# Engineering an Antibody Interface with ExbD

The target is the biopolymer transporter ExbD from Gammaproteobacteria.

Target sequence: PATPQPRPEKPIFLSVKTDKSLYLGEEKVAREQIGQVLDARTKGKKDTTIFFQADKGVDYGDLMDVMNTLRGAGYLKVGLVGLETVGKK

Starting antibody Fv, numbered sequentially along its heavy (H:) and light (L:) chains: VH: QVQLVQSGAEVKKPGSSVKVSCKASGGSSNILDFGWVRQAPGQGLEWVGSVMSLFRKTNYARKFQGRVTITADKSSNIAYMELTSLRFEDTAVYYCARLLVVIDLLDMLVLYFTMHVWGQGTTVTVSS VL: QSALTQPPSASGSPGQSVTISCTGTYNEIGNNDYVSWYQQHAGKVPKLMIFEVSKRNSGVPDRFSGSKSGNTASLTVSGLQAEDEADYYCSSSTPKDNKLVFGGGTKLTVL

Structure prediction before any mutation:
């Protein structure tokens, strides 16, 4: 068959912890820096899906605040996973 | 890690109903979105329906509309699928799955969902 | 057409690469990236391998890859191993049409 067109294979996860801290993968990120860090990781491809997960105890308002930040940074596609990240330091 | 544990096997007569439960455990999340997929003996996978609690939306495959009810109880983390007016061809393994849901933040519409974590399956046999 | 079209079987020897196709309509595959792939070993529950055409689920080896061209999505298994012998299903989700469709399944045999 023909050579497949390359596609990004690794999903980008944004995690919200109980203390409201934010992580892109394993990297802690200040809320106001999320757009800049995402632009670097996606190479400016704003149609990239950002997969969002939250720890137990993160309330709905906190979730909406992070979604609004993504929206303001131009990332409109969001995957909702909702898994608690056990044992993370 | 999230685990999905389903209720036990059922043997039912044609014309009756079955209600299968699916309990999410092992992790915690404020988002409880479930899908149901069945597999008849020797056959492929067939979507039955889904519930997306965040969006208060329930979708049923056209084939099952009118006969299936899918619900989720946030307080117990249990999802249910009830199928009525059972027929011999409803004999299958019924799987629940926790969904991964992707949305468009501009209009808050669901773009797609996929079956992320699967339960062990519940065998429903329809026999006279 | 209610199911996505997959070949009923595929085979390869250990170490080879095998590609499984999944063909649907423009609205099912061509105009979006809402294709997933599932693996089901005999007697076992299905496991999500690939979503959004090419994204690997957690714990899936990088020898599993996904792609699409036109209305056809593809799952490629490189470095084929005996444990890859299983049934493989693609799916397309179009919730705006109240629809999630699986392919008919492909039995992958490792020779």
């Amino acid at each position: 068959p023909a050579t497949p067109q390359p596609r990004p294979e690794k999903p980008i996860f944004l995690s919200v912890k109980t203390d409201k801290s934010l992580y892109l993968g394993e990297e802690k990120v200040a809320r106001e820096q999320i757009g800049q860090v995402l632009d670097a990781r996606t190479k400016g491809k704003k149609d990239t899906t950002i997969f969002f997960q939250a720890d137990k105890g993160v309330d709905y308002g906190d979730l909406m605040d992070v979604m609004n930040t993504l929206r303001g940074a131009g990332y409109l596609k969001v995957g909702l996973v909702g898994l608690e990240t056990v044992g993370k330091k | 890690q999230v685990q999905l544990v389903q209720s036990g096997a059922e043997v039912k007569k044609p014309g009756s109903s079955v209600k299968v439960s699916c309990k999410a455990s092992g992790g915690s999340s404020n988002i409880l979105d479930f899908g149901w997929v069945r597999q008849a003996p020797g056959q492929g996978l067939e979507w039955v329906g889904s519930v997306m609690s965040l969006f208060r939306k329930t979708n049923y495959a056209r084939k099952f509309q009118g006969r299936v009810t899918i619900t989720a109880d946030k307080s117990s983390n249990i999802a249910y699928m009830e199928l009525t007016s059972l027929r011999f061809e409803d004999t299958a393994v019924y799987y629940c799955a926790r969904l991964l849901v992707v949305i468009d933040l501009l209009d808050m519409l669901v773009l797609y969902f996929t079956m992320h974590v699967w339960g062990q399956g519940t065998t429903v046999t329809v026999s006279s | 057409q209610s199911a996505l079209t997959q070949p009923p079987s595929a085979s390869g020897s250990p170490g080879q690469s095998v590609t499984i196709s999944c063909t649907g309509t423009y609205n099912e595959i061509g105009n979006n990236d809402y294709v997933s792939w599932y693996q089901q070993h005999a007697g076992k529950v299905p496991k999500l391998m690939i979503f959004e055409v090419s994204k690997r689920n957690s714990g899936v080896p990088d020898r599993f890859s996904g792609s699409k061209s036109g209305n056809t999505a593809s799952l490629t298994v490189s470095g084929l191993q005996a444990e890859d012998e299983a049934d493989y299903y693609c799916s397309s989700s179009t919730p705006k049409d109240n629809k999630l469709v699986f392919g008919g399944g492909t039995k992958l045999t490792v020779l």

All structures and outcomes here are computed predictions, with no laboratory measurement behind them.

## Around the CDR-H3 base and CDR-L2

The first mutant changes Y to P at position H:112 and H to L at position H:116, both in CDR-H3. Predicted affinity increases. H:Y112 only grazes target F51, and the proline makes no lasting contact. H:L116 lies against target L83 as the histidine did, plausibly as a better nonpolar partner. Either mutation could be responsible, and both enter the working design.

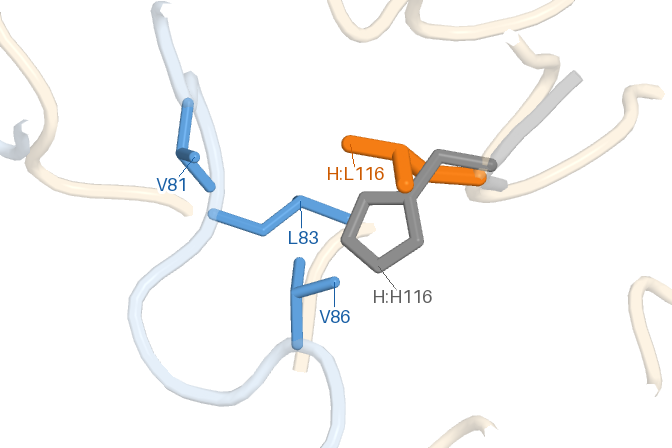
H to L at position H:116 beside target V81, L83 and V86, with the old side chain gray, the new one orange and target residues blue. In every panel, a dashed line is a polar contact in that particular model; only those that persist from model to model count as bonds in the text.

Changing S to I at position L:54 in CDR-L2 leaves predicted affinity about the same. The serine brushes target P8, while isoleucine rests against E9. A nonpolar group probably gains little beside this charged loop residue, and the serine stays.

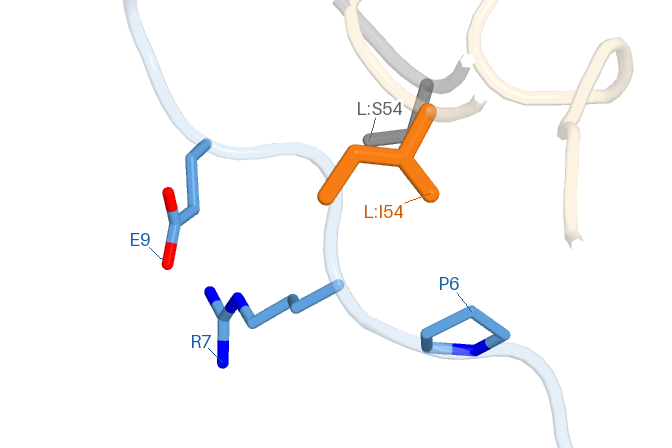
S to I at position L:54, with target P6, R7 and E9.

With V to I at position H:117 in CDR-H3, predicted affinity again holds steady. Valine touches target L83 and isoleucine does not, so this contact appears dispensable. The working design is unchanged.

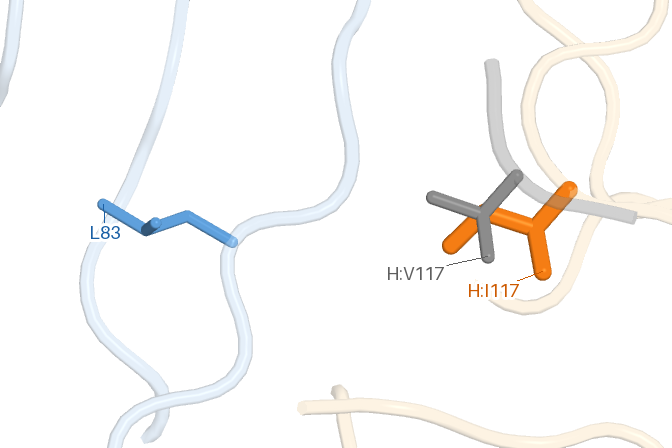
V to I at position H:117, with target L83.

## Heavy-chain loops on the target backbone and helix

The next mutant combines S to G at position H:29 in CDR-H1 with R to G at position H:98 in CDR-H3. Predicted affinity decreases. H:S29 hydrogen bonds to the backbone of target A54 and sits against G82, whose backbone also bonds to H:R98. Neither glycine keeps a contact, and neighboring H:N30 and H:I31 lose contacts too. Missing anchors and more flexible loops could both contribute, so the original residues remain.

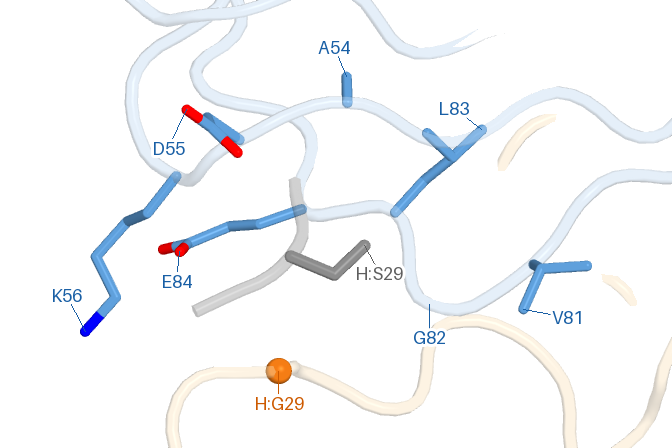
S to G at position H:29, with target A54, K56, G82 and their neighbors.

Mutating D to I at position H:104 in CDR-H3 brings a large decrease in predicted affinity. The aspartate has only a marginal contact with target L76, yet the mutant cannot be placed reliably on the target. The contacts do not explain this, although aspartate may help shape the loop. It is retained.

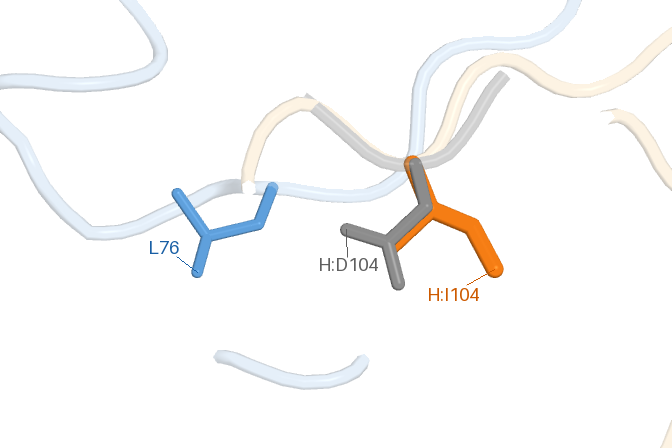
D to I at position H:104, with target L76.

Pairing S to V at position H:28 in CDR-H1 with F to T at position L:51 in the framework sharply decreases predicted affinity. The serine skims target A54, D55, K56 and E84, and valine skims only K56 and E84. L:F51 lies against target P11 and F51, which threonine fails to engage. Losing this aromatic surface is a likely cost, though the two effects are not separated. Neither mutation is kept.

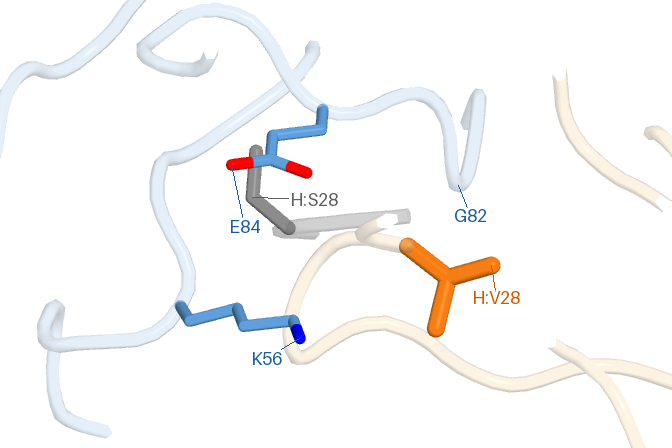
S to V at position H:28, with target K56, G82 and E84.

In CDR-H2, L to W at position H:54 comes together with F to D at position H:55. Predicted affinity decreases steeply. Originally H:L54 meets target Y60, and H:F55 covers M67 and L80. Tryptophan shifts onto M64, M67 and L80, while aspartate finds no partner. A charge beside this nonpolar patch is probably costly, but the bulk of tryptophan may also matter. The pair is discarded.

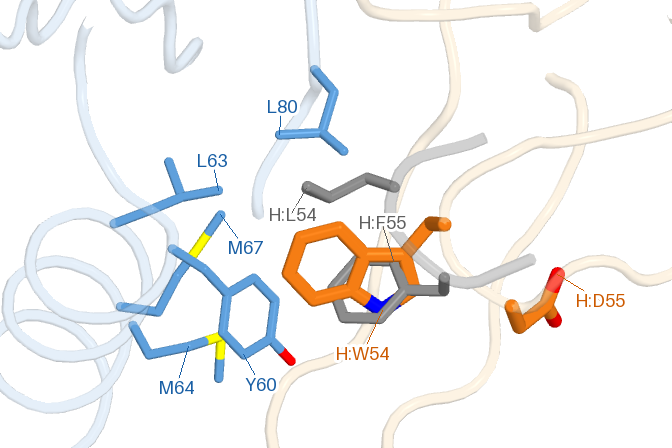
L to W at position H:54 and F to D at position H:55, with target Y60, L63, M64, M67 and L80.

For N to A at position H:30 in CDR-H1, predicted affinity increases. Alanine gives up the asparagine's hydrogen bond to the backbone of target V58. It keeps the main-chain bond to A54 and the contact with K56, and now nestles against A54 as well. A small side chain seems to fit better here than a larger one with an extra hydrogen bond. H:A30 joins the working design.

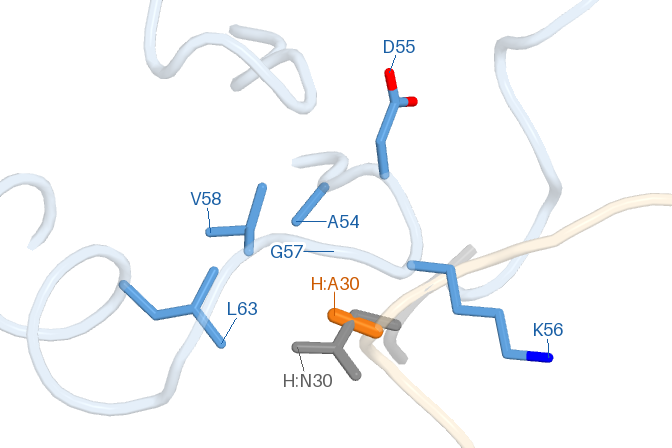
N to A at position H:30, with target A54, K56, V58 and their neighbors.

A single mutation of L to F at position H:54 has little effect on predicted affinity. Phenylalanine keeps target Y60 and reaches L63 and M64 in the same helix. The site evidently accepts an aromatic ring, but the wider contact brings no clear benefit, and leucine stays.

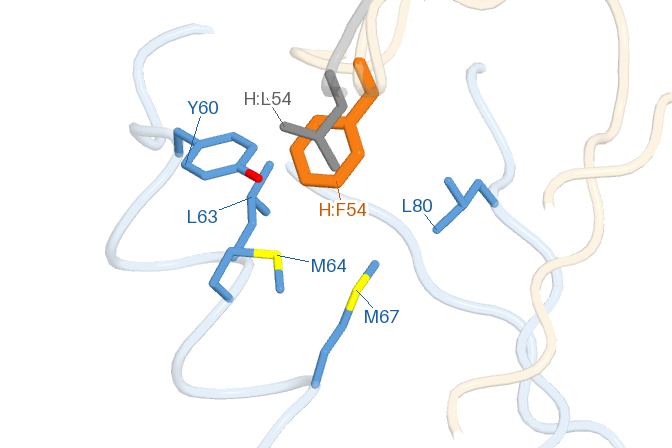
L to F at position H:54, with target Y60, L63, M64, M67 and L80.

## The target strands and their flanks

Predicted affinity is essentially unchanged by E to N at position L:52 in CDR-L2. Glutamate hydrogen bonds to target T49, whereas asparagine leans on target F51. The new contact may offset the lost bond, or neither may matter much. The working design keeps glutamate.

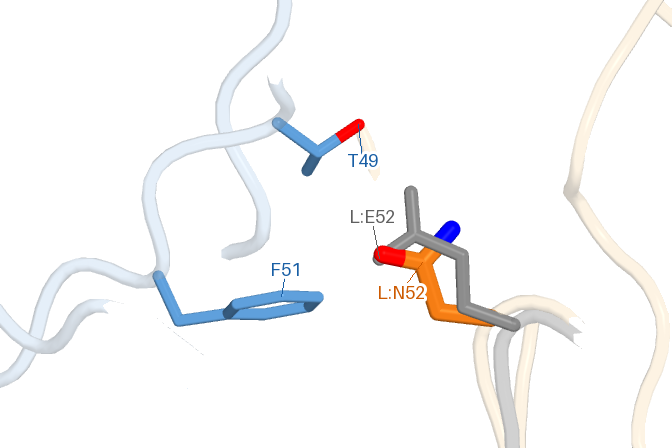
E to N at position L:52, with target T49 and F51.

When CDR-H3 takes L to T at position H:105, predicted affinity decreases. Leucine fits among target M67, R71, L76 and V78, between helix and strand. Threonine preserves the main-chain bonds to R71 and L76 and adds a hydrogen bond to the L76 backbone, but loses the side-chain packing. Filling this largely nonpolar pocket appears to be worth more than the added bond, so leucine is retained.

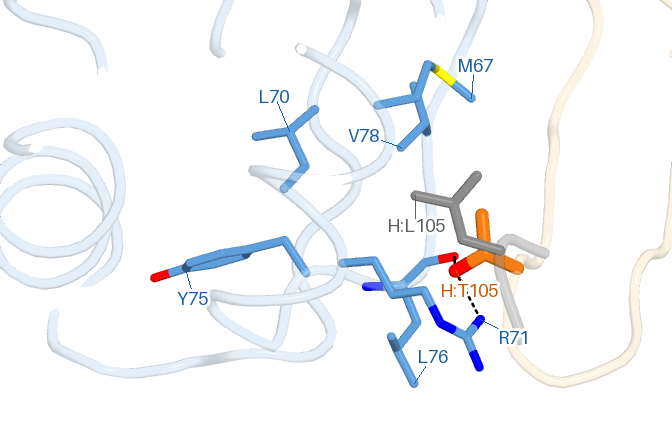
L to T at position H:105, with target M67, R71, L76, V78 and their neighbors.

The mutation L to T at position H:99, also in CDR-H3, decreases predicted affinity. Both residues make only glancing contact with target L80, so direct contacts offer no explanation. Leucine may support the loop from within, and it stays.

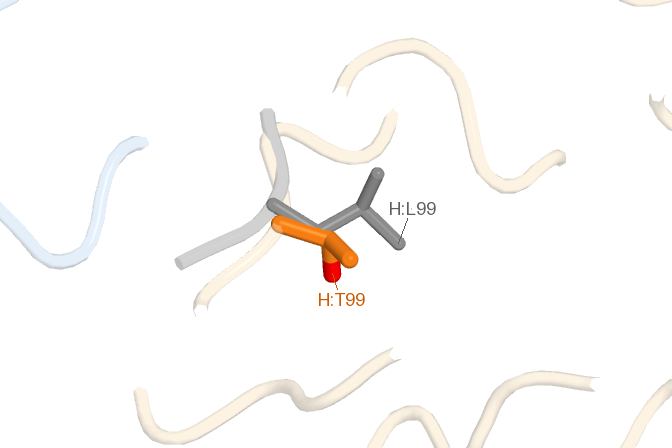
L to T at position H:99, with no target residue near enough to draw.

Another mutant carries V to W at position H:101 in CDR-H3 and S to W at position L:54. The predicted affinity decrease is large. H:W101 keeps the main-chain bond to target L80, L:W54 loses the serine's faint contact with P8, and H:I31 parts from V81. These modest changes hardly account for the result, though either large ring could crowd its surroundings. Both mutations are dropped.

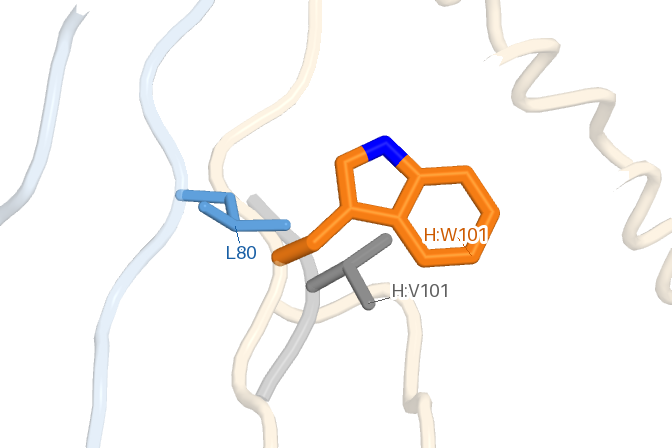
V to W at position H:101, with target L80.

Combining D to E at position H:104 with V to L at position L:53 in CDR-L2 decreases predicted affinity. Glutamate brushes target K77 as well as L76, and neither residue at L:53 has a stable target contact. The antibody shifts, separating H:L54 from Y60, H:L100 from V81 and L:F51 from P11. Given the earlier isoleucine result, H:104 may need aspartate's particular geometry, but L:53 could share the blame. The working design stands.

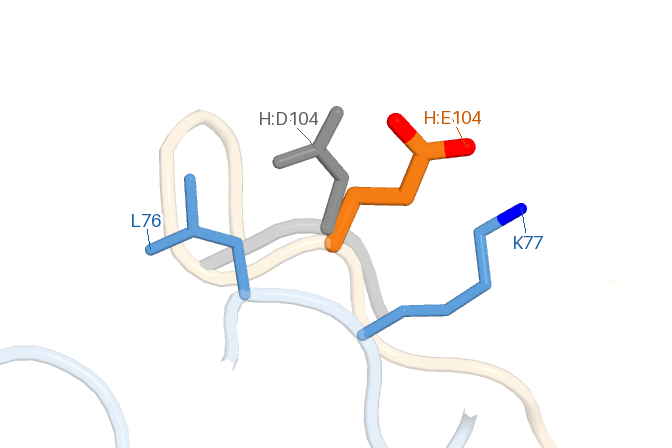
D to E at position H:104, with target L76 and K77.

With L to Q at position H:116 and Y to D at position L:34 in CDR-L1, predicted affinity decreases. Glutamine still meets target L83 and also reaches V86. Aspartate turns the tyrosine's slight contact with K77 into a salt bridge, but exposed charge pairs often repay little of the cost of shedding water. The result fits a nonpolar preference at H:116 without isolating it. Neither mutation is adopted.

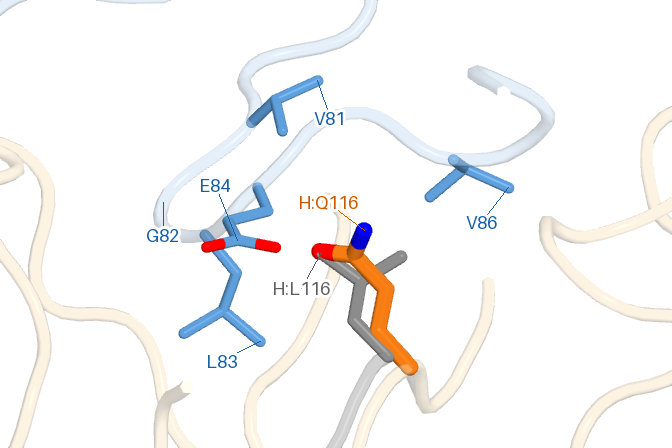
L to Q at position H:116, with target V81, L83, V86 and their neighbors.

Introducing G to A at position H:27 in CDR-H1 makes no appreciable difference to predicted affinity. The added methyl group firms up a faint contact with target E84, but probably buries too little surface to matter. Glycine remains.

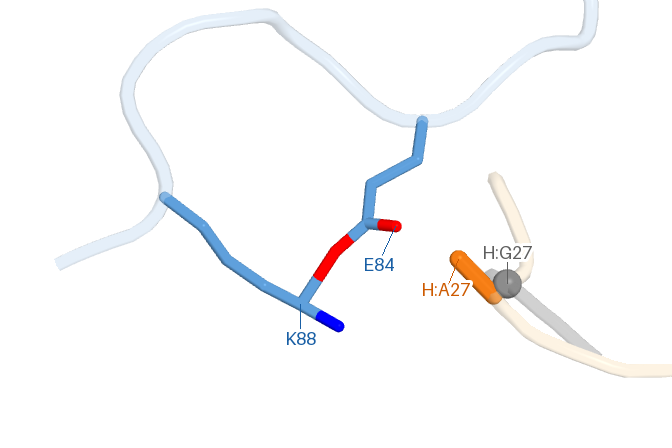
G to A at position H:27, with target E84 and K88.

Within CDR-H3, V to I at position H:102 accompanies I to V at position H:103. Predicted affinity increases. H:I102 lightly touches target V78 and G79, as valine did, and now T49 too. H:V103 preserves the main-chain bond to V78 and the contact with L80. Elsewhere, H:F55 gains contact with M67 and H:R98 with G82. Both new residues are beta-branched and suit strand pairing, so exchanging their sizes may refine the fit. Neither can be credited alone, and both enter the working design.

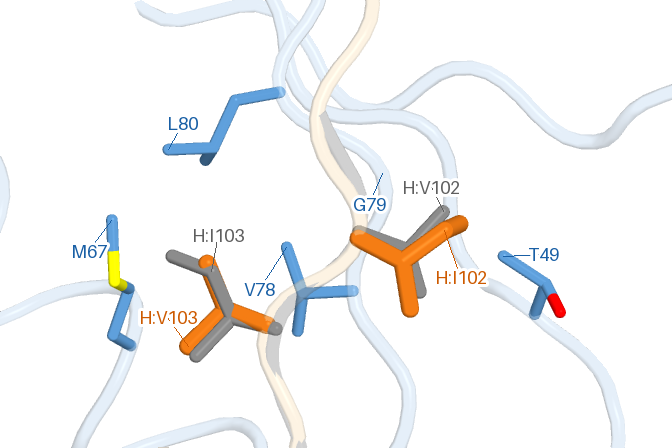
V to I at position H:102 and I to V at position H:103, with target T49, M67, V78, G79 and L80.

## The assembled interface

The best design carries H:A30, H:I102, H:V103, H:P112 and H:L116. Its predicted affinity is far higher than that of the starting antibody, and its interface is modelled with confidence.

Final sequence: VH: QVQLVQSGAEVKKPGSSVKVSCKASGGSSAILDFGWVRQAPGQGLEWVGSVMSLFRKTNYARKFQGRVTITADKSSNIAYMELTSLRFEDTAVYYCARLLVIVDLLDMLVLPFTMLVWGQGTTVTVSS VL: QSALTQPPSASGSPGQSVTISCTGTYNEIGNNDYVSWYQQHAGKVPKLMIFEVSKRNSGVPDRFSGSKSGNTASLTVSGLQAEDEADYYCSSSTPKDNKLVFGGGTKLTVL

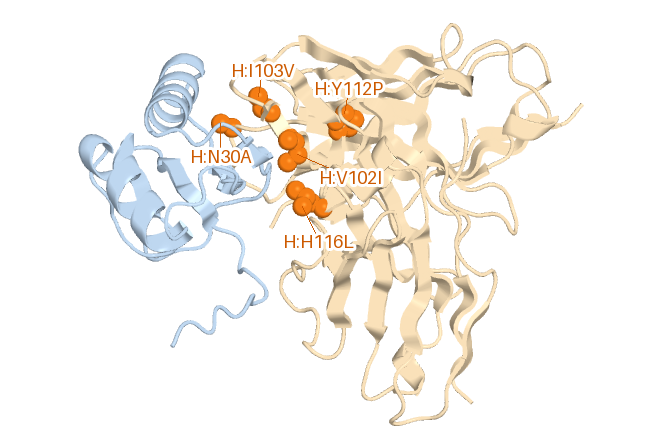
The final complex, with the target pale blue, the antibody pale orange and side chains that differ from the start as orange spheres.

The predictions favor a CDR-H3 that pairs with the target backbone, through H:101 at L80, H:103 at V78 and H:105 at L76. Medium-sized, beta-branched residues suit H:101 to H:103, and leucine at H:105 fills the pocket between helix and strand. Aspartate at H:104 and leucine at H:99 are favored despite their scant target contact.

Around this core, the modelled target prefers nonpolar partners: leucine or phenylalanine at H:54 for Y60, phenylalanine at H:55 for M64, M67 and L80, and leucine at H:116 for V81 and L83. H:I31 and H:L100 cover the target's strands, and L:F51 covers target P11 and F51. A small alanine at H:30 fits against A54, while H:S29 and H:R98 supply hydrogen bonds to the backbone at A54 and G82. Support for several of these preferences comes only from paired mutations or modelled contacts.

The predictions argue against polar or charged replacements at the nonpolar sites, against stripping both backbone anchors to glycine, and against installing tryptophans at H:101 and L:54 together. An added hydrogen bond or salt bridge is not, by itself, a reason to expect higher affinity.